Antibody Fv variants against bacterial small ribosomal subunit protein bS16

The binder covered a patch of bS16 made of a helix bearing exposed glutamates, the largely nonpolar loop after it, and a further helix leading into the basic end of the chain. The structures here were predictions, and each effect on binding was computed from the modelled interface rather than measured.

Target sequence: MSVRIRLSRLGRKKSPVYRIVVADSRCPRDGRFLDIVGAYSPRDNDQVTFKTEKLESWLQKGAMPTDTVARLIRKAKP

Starting Fv: VH: QVQLVQSGAEVKKPGASVKVSCKAFGYTLSTHAIHWVRQAPGQGLEWVGWIIPINGLTNYAQKFQGRVTMTRDTSISTAYMELSRLRSDDTAVYYCARKELKKIALDIWGQGTMVTVSS VL: DIQMTQSPSSVSASVGDRVTIACRASESVSNRLNWYQQRPGKAPQLLIYAASNLQSGVPSRFSGSGSGTDFTLTINSLQPEDFATYYCQQSYNVNVTFGGGTKLEIK

Here is the predicted structure of the unmutated complex.
């Protein structure tokens, strides 16, 4: 089973807000996810927040971030 | 019983590369992130980056991006850090350290590897 | 990156003294602050994690406190083996940063 860390859209087209979720790579994008590890608000000053304990745990278990999430991890601020 | 054992000291010329190894004993390498931290003589600790050994995912401090490569070989329980295009200010002791999940802290450190860069 | 500032940079004290070392973060790190001890010529060792929890095997004379941006490490009844440099380190981000260190010299 391949586990990914990806964005999940909450907001509408004009005001996108995302959860950062852990999901099985074979599940549909809008389908069931295993956990929520953060939030991303591009329209709110490109704000990203991670639940660091959860994110760390999933990374150490081998969860692979998408390219977009990997970029957010590199730039992440509390 | 749990320990990280690093390769021996290295002397290099400017422009060369160095590869430091970090072998895990007493636990399974793939269960914990490995961080690399360096310390120039008489100076403080400087974070270089981390690797997640189970899948090879890495993240590097911006200062080292493009010059550092972290790898692992889980079959021999060993993590590696390679630093290229060495400069005299890369002279430092290089440590590997294991990140403990529940504490979110570097709980086990290698003994350090002195890398000296001189003409 | 979150900047970690330690003070003082060095302190000299006698056996039996109480010593405190301060660490300040440039932005809140909640309780995600660790302390490490580094004896001369040795690798650092984890001393305290999550601001106030002692690592296994660490003497009870060590304690940590604080949250947010301001943290302290306290050593009660200083012993000769406590001669070392002490570093704070934030673990609020997966990319860590260290304080500049505080060298403790025993008279």
């Amino acid at each position: 089973m391949s586990v990914r860390i990806r964005l999940s859209r909450l907001g509408r087209k004009k005001s996108p807000v995302y959860r950062i979720v852990v999901a099985d790579s074979r599940c549909p994008r809008d389908g069931r996810f295993l956990d929520i590890v953060g939030a991303y608000s591009p329209r709110d000053n490109d704000q990203v927040t991670f639940k660091t304990e959860k994110l760390e745990s999933w990374l150490q278990k081998g969860a692979m971030p998408t390219d977009t999430v990997a970029r957010l991890i590199r730039k992440a601020k509390p | 019983q749990v320990q990280l054992v690093q390769s021996g000291a290295e002397v290099k010329k400017p422009g060369a590369s160095v590869k430091v190894s970090c072998k895990a004993f007493g636990y399974t390498l793939s269960t914990h992130a490995i961080h690399w931290v360096r310390q120039a003589p008489g100076q403080g600790l400087e974070w270089v980056g981390w690797i997640i050994p189970i899948n090879g995912l890495t993240n590097y401090a911006q200062k080292f991006q493009g010059r550092v490569t972290m790898t692992r070989d889980t079959s021999i329980s060993t993590a590696y850090m390679e630093l290229s295009r060495l400069r005299s200010d890369d002279t430092a002791v290089y440590y590997c350290a294991r990140k403990e999940l529940k504490k979110i802290a570097l709980d086990i450190w290698g003994q350090g590897t002195m890398v000296t860069v001189s003409s | 990156d979150i900047q970690m500032t330690q003070s003082p940079s060095s302190v000299s004290a006698s056996v039996g003294d109480r010593v405190t070392i301060a660490c300040r973060a440039s932005e809140s790190v909640s309780n995600r602050l660790n302390w490490y001890q580094q004896r001369p010529g040795k690798a650092p060792q984890l001393l305290i994690y999550a601001a106030s929890n002692l690592q296994s095997g660490v003497p009870s004379r060590f304690s940590g406190s604080g949250s947010g941006t301001d943290f302290t490490l306290t050593i009660n009844s200083l012993q000769p083996e406590d001669f070392a440099t002490y570093y704070c380190q934030q673990s609020y981000n997966v990319n860590v940063t260290f304080g500049g260190g505080t060298k403790l010299e025993i008279k």

Numbering runs sequentially along each chain, not by an antibody scheme. At the start, CDR-H2 lay across target L59 to P65 and reached R74, while CDR-H3 and the light chain faced the helix around target E53 and E56. This design was the first running best.

Trial 1 made heavy-chain A33E in CDR-H1, where the alanine sat against target Q60. The predicted effect was strongly negative, and the variant could not be placed reliably on the target. Glutamate probably crowded a tight space and brought negative charge too near target E56.

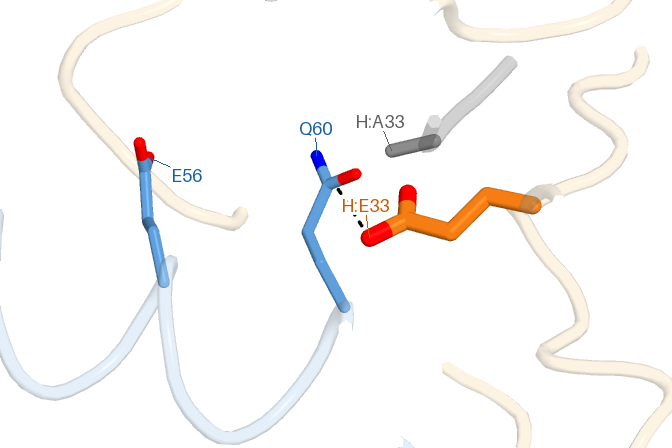
Heavy-chain A33E beside target E56 and Q60, with the old side chain in gray, the new one in orange and target residues in blue. Only one of the repeated predictions is pictured each time, with dashes for its possible hydrogen bonds; the text follows the consensus of the predictions, so the two can differ.

Trial 2 paired heavy-chain L57F in CDR-H2 with heavy-chain K99N in CDR-H3. The leucine had rested on target M64 and P65, and the lysine had formed a salt bridge with target E56. The pair scored far below the running best, with no dependable binding mode. Removing the charge partner of E56 was a plausible cause, though this trial alone could not separate the mutations.

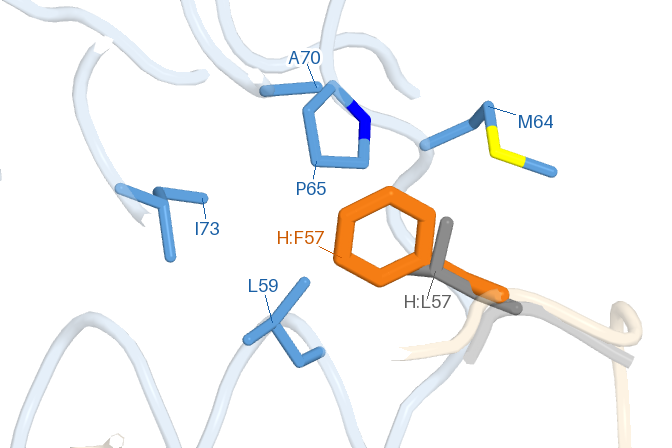
Heavy-chain L57F with target L59, M64, P65, A70 and I73.

Trial 3 introduced heavy-chain I54K, replacing a CDR-H2 isoleucine that leaned on target K61. The result was a large predicted loss, and the complex was too uncertain to read contacts from. Isoleucine can lie along the hydrocarbon stem of a lysine, whereas another lysine would likely repel it.

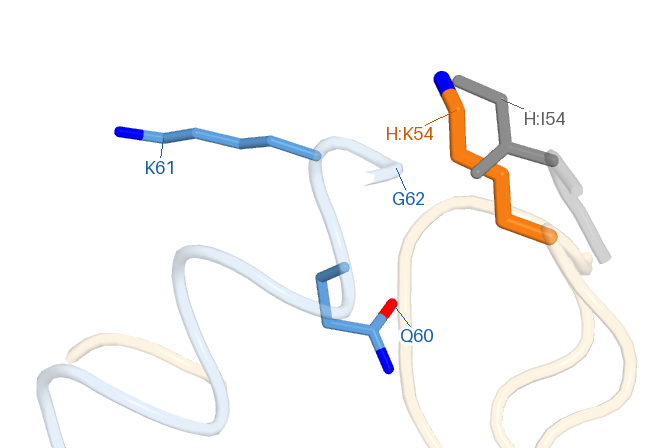
Heavy-chain I54K near target Q60, K61 and G62.

Trial 4 tested heavy-chain N59P, at a CDR-H2 position touching target R74. It was computed to be highly unfavorable and gave no trustworthy pose. Proline lacks a backbone NH and restricts backbone angles, so it may have distorted the strand supporting this loop.

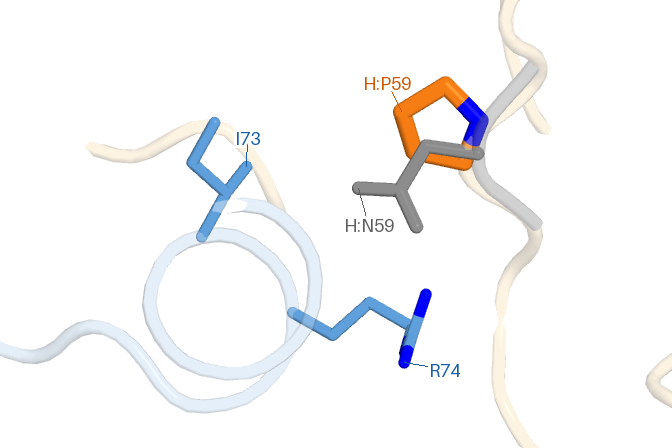
Heavy-chain N59P laid onto the earlier design's pose, with target I73 and R74.

Trial 5 made heavy-chain L57F alone, again replacing the leucine on target M64 and P65. This scored above the starting design and became the running best. The ring kept those contacts and extended to target L59, A70 and I73, while heavy-chain N55 gained a hydrogen bond to the backbone of target A63. Phenylalanine seemed to fill the hydrophobic hollow between the loop and the helices more completely. The result also pointed to K99N as the problem in trial 2.

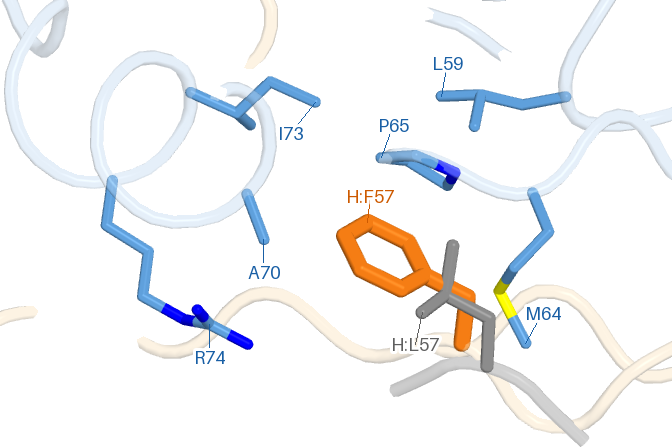
Heavy-chain L57F among target L59, M64, P65, A70, I73 and R74.

Trial 6 combined heavy-chain T31Y in CDR-H1 with light-chain R32H in CDR-L1. The threonine had only grazed target Q60, while the arginine had made a salt bridge with target E53. Together they were expected to hurt binding. Tyrosine still just brushed Q60, and histidine hardly reached E53. Losing an ion pair without adding packing may have contributed, but neither mutation was tested alone.

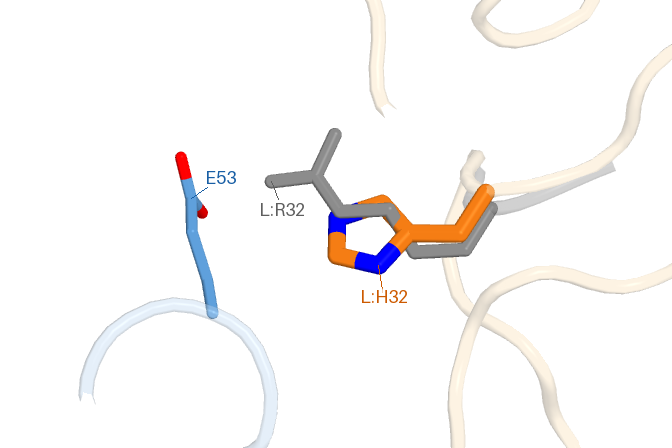
Light-chain R32H next to target E53.

Trial 7 was heavy-chain K99L, replacing the lysine paired with target E56. The variant fell far below the running best and had no reliable docked arrangement. With both polar asparagine and nonpolar leucine associated with large predicted losses, the positive charge looked like the feature that mattered here.

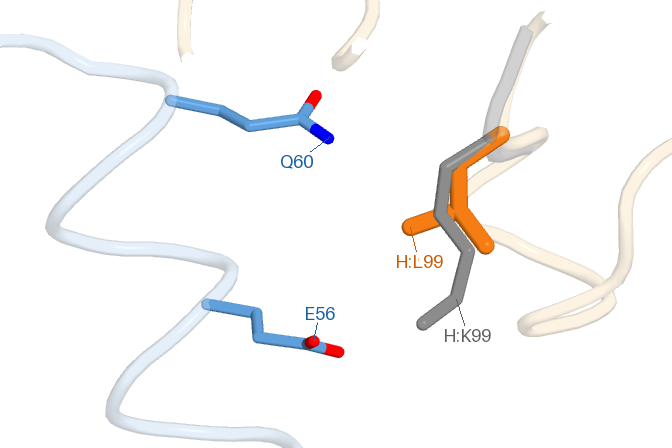
Heavy-chain K99L superimposed on the earlier design's pose, with target E56 and Q60.

Trial 8 made heavy-chain I104R in CDR-H3, where isoleucine lay against target E53. The predicted effect was positive, and the mutation joined L57F in the running best. Arginine preserved the packing on E53 and added a salt bridge to target E56. A long cationic side chain probably suited this acidic face because its stem could supply contact while its tip paired with a carboxylate.

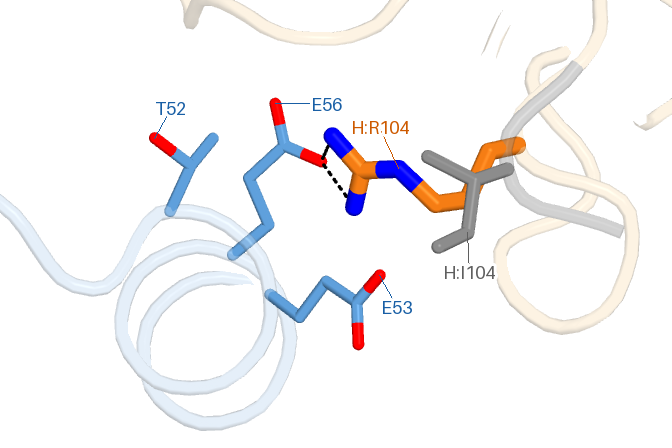
Heavy-chain I104R with target T52, E53 and E56.

Trial 9 returned to the isoleucine on target K61 with heavy-chain I54Y. This was computed to be unfavorable. Tyrosine touched both K61 and target G62, so the contacts did not explain the result. The site may have preferred a compact aliphatic shape to a large ring.

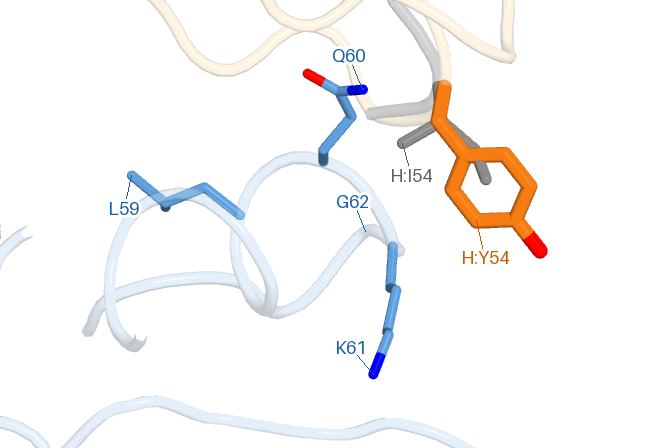
Heavy-chain I54Y alongside target L59, Q60, K61 and G62.

Trial 10 tried heavy-chain I52D in CDR-H2, where the isoleucine packed against target L59. A large predicted loss followed, and no convincing complex emerged. The likely cost was replacing a hydrophobic contact with a carboxylate that would have to shed water beside a leucine.

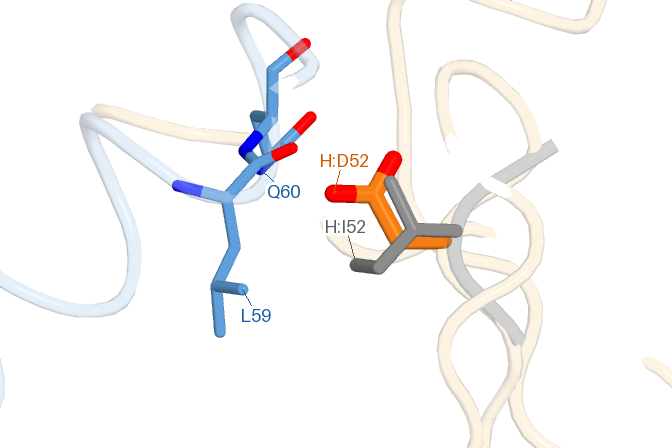
Heavy-chain I52D laid onto the earlier design's pose, with target L59 and Q60.

Trial 11 paired heavy-chain S30H in CDR-H1 with light-chain R32N. The serine had skimmed target Q60, and the arginine had bridged to target E53. The predicted effect was about neutral, so the running best stayed as it was. Histidine remained at the fringe of Q60, and asparagine made no lasting target contact. Unless the histidine somehow compensated, this salt bridge was dispensable, which made its loss a doubtful explanation for trial 6.

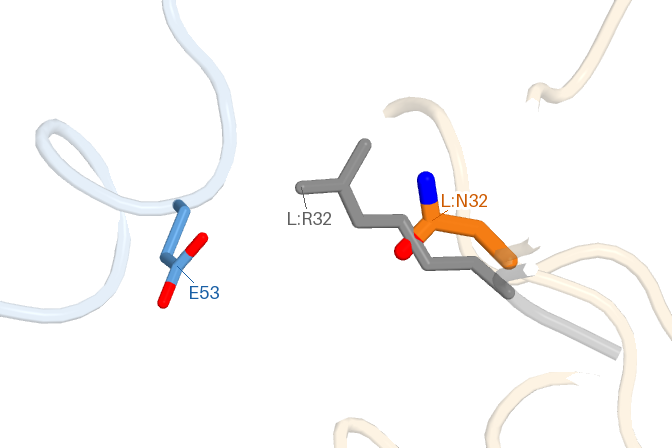
Light-chain R32N next to target E53.

Trial 12 combined heavy-chain F57A with light-chain V94L in CDR-L3. The phenylalanine had covered target L59, M64, P65, A70 and I73, while the valine had only glancing contact with target T52, L55, E56 and I73. The combination was expected to hurt badly. Leucine packed against T52, L55 and E56, and heavy-chain K99 gained packing on E56, but alanine kept just a faint touch on M64. Emptying the hydrophobic hollow probably outweighed whatever the leucine offered.

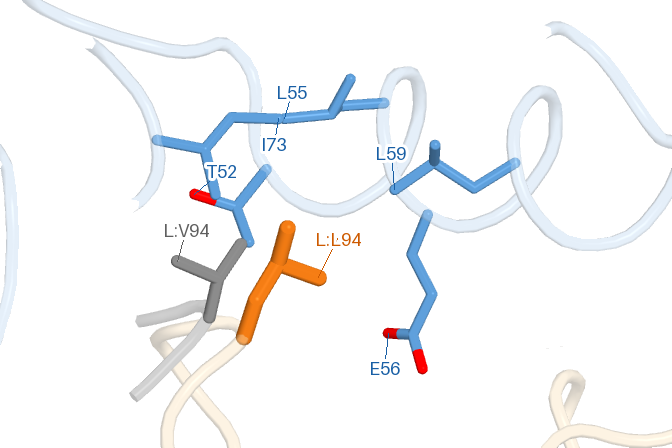
Light-chain V94L with target T52, L55, E56, L59 and I73.

Trial 13 made heavy-chain I54N, again at the residue resting on target K61. It scored below the running best, although asparagine hydrogen-bonded to the K61 backbone and contacted target G62. Such a bond may gain little when it merely replaces bonds to water. Taken together, lysine, tyrosine and asparagine suggested a preference for a moderately sized nonpolar side chain.

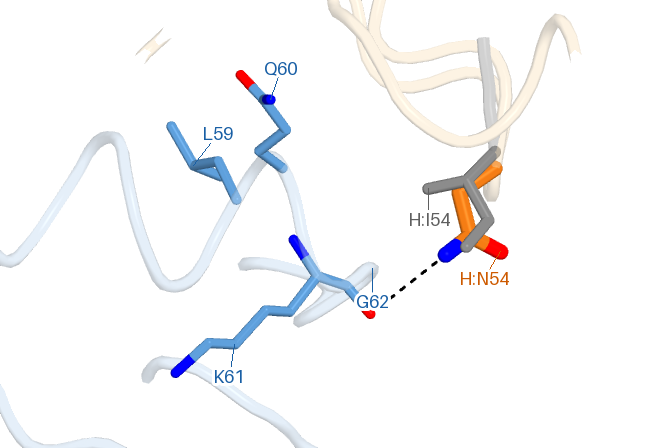
Heavy-chain I54N alongside target L59, Q60, K61 and G62.

Trial 14 brought together heavy-chain N59F and light-chain E27D in CDR-L1. In the running best the asparagine only brushed target I73 and R74, and the glutamate had no consistent contact. The pair gave a predicted gain, and both mutations were carried forward. Phenylalanine packed against target I73, R74 and K77, while the aspartate still had no steady partner.

Other contacts shifted too. Backbone hydrogen bonds appeared from heavy-chain T31 to target Q60 and from heavy-chain T58 to target R74, and light-chain D1 formed a salt bridge with target K77. Heavy-chain F57 gave up target I73, and light-chain Y92 lost its backbone hydrogen bond to target T52. The new ring, able to cover an isoleucine and the stems of basic residues, offered a plausible explanation, but its contribution was not isolated from E27D.

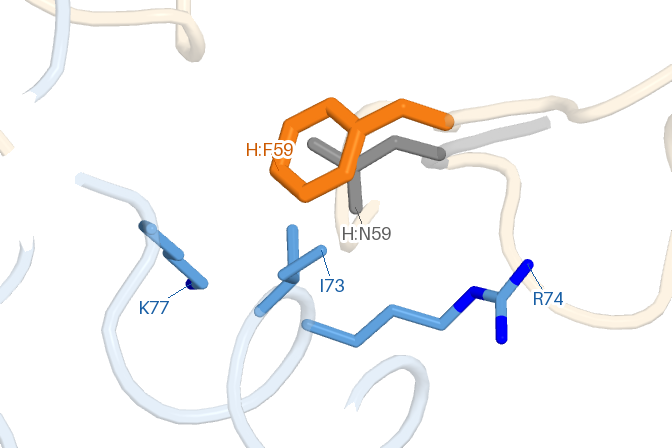
Heavy-chain N59F with target I73, R74 and K77.

Trial 15 made heavy-chain N55S and F57T, both in CDR-H2. The asparagine had hydrogen-bonded to the backbone of target G62 and A63 and packed against G62 and M64; the phenylalanine had covered target L59, M64, P65, A70 and R74. The predicted effect was strongly negative. Serine retained only packing on G62, and threonine only on P65. Target R74 lost its hydrogen bond with heavy-chain T58 and its packing with heavy-chain F59, and the light-chain D1 salt bridge disappeared. New contacts from heavy-chain W50 to target E56, and from light-chain I2 and D27 to target P78, did not compensate. The shorter side chains probably loosened the hold on the target loop, in unknown shares.

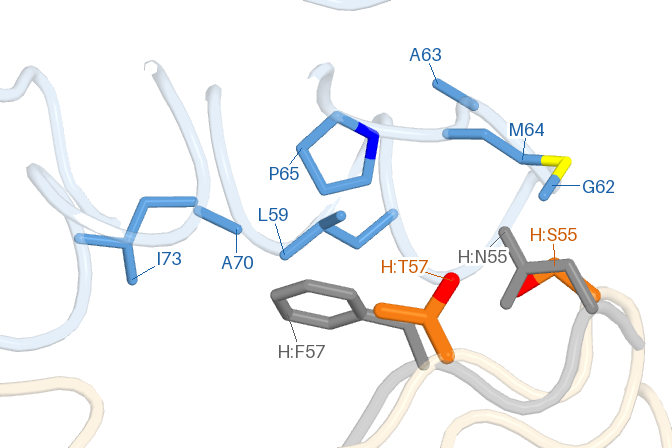
Heavy-chain F57T and N55S with target L59, G62, A63, M64, P65, A70 and I73.

The best design overall was the one from trial 14, carrying heavy-chain L57F, N59F and I104R plus light-chain E27D. It scored far above the start, and its interface was predicted with confidence.

Final Fv: VH: QVQLVQSGAEVKKPGASVKVSCKAFGYTLSTHAIHWVRQAPGQGLEWVGWIIPINGFTFYAQKFQGRVTMTRDTSISTAYMELSRLRSDDTAVYYCARKELKKRALDIWGQGTMVTVSS VL: DIQMTQSPSSVSASVGDRVTIACRASDSVSNRLNWYQQRPGKAPQLLIYAASNLQSGVPSRFSGSGSGTDFTLTINSLQPEDFATYYCQQSYNVNVTFGGGTKLEIK

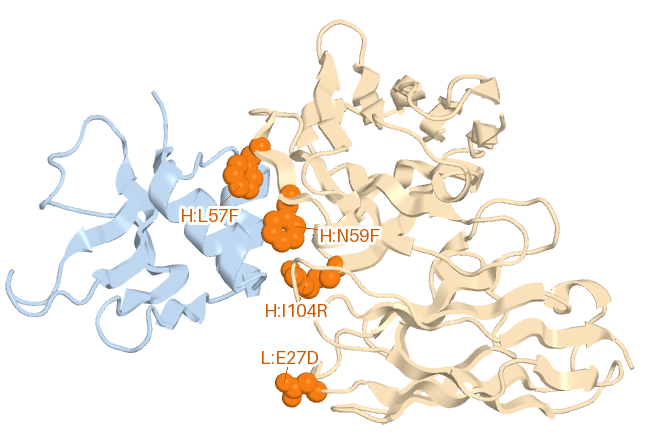
The whole final complex, with the target in pale blue, the binder in pale orange and side chains that differ from the start as orange spheres.

For this target, the predictions favored hydrophobic packing from CDR-H2 next to positive charge from CDR-H3. The preferred design put aromatic rings at heavy-chain 57, over target L59, M64, P65 and A70, and at heavy-chain 59, against target I73, R74 and K77. It kept aliphatic heavy-chain I52 and I54 on target L59 and K61, with heavy-chain N55 bonding to the loop backbone. On the acidic helix, heavy-chain K99 paired with target E56, heavy-chain R104 paired with both E53 and E56, and heavy-chain L101 packed alongside. The light-chain R32 salt bridge appeared less important.

The predictions argued against acidic residues at heavy-chain 33 or 52, proline at 59, a neutral residue at 99, and the charged, polar or aromatic replacements tried at 54. Small residues at heavy-chain 57 also looked costly, although they were only tested alongside other mutations.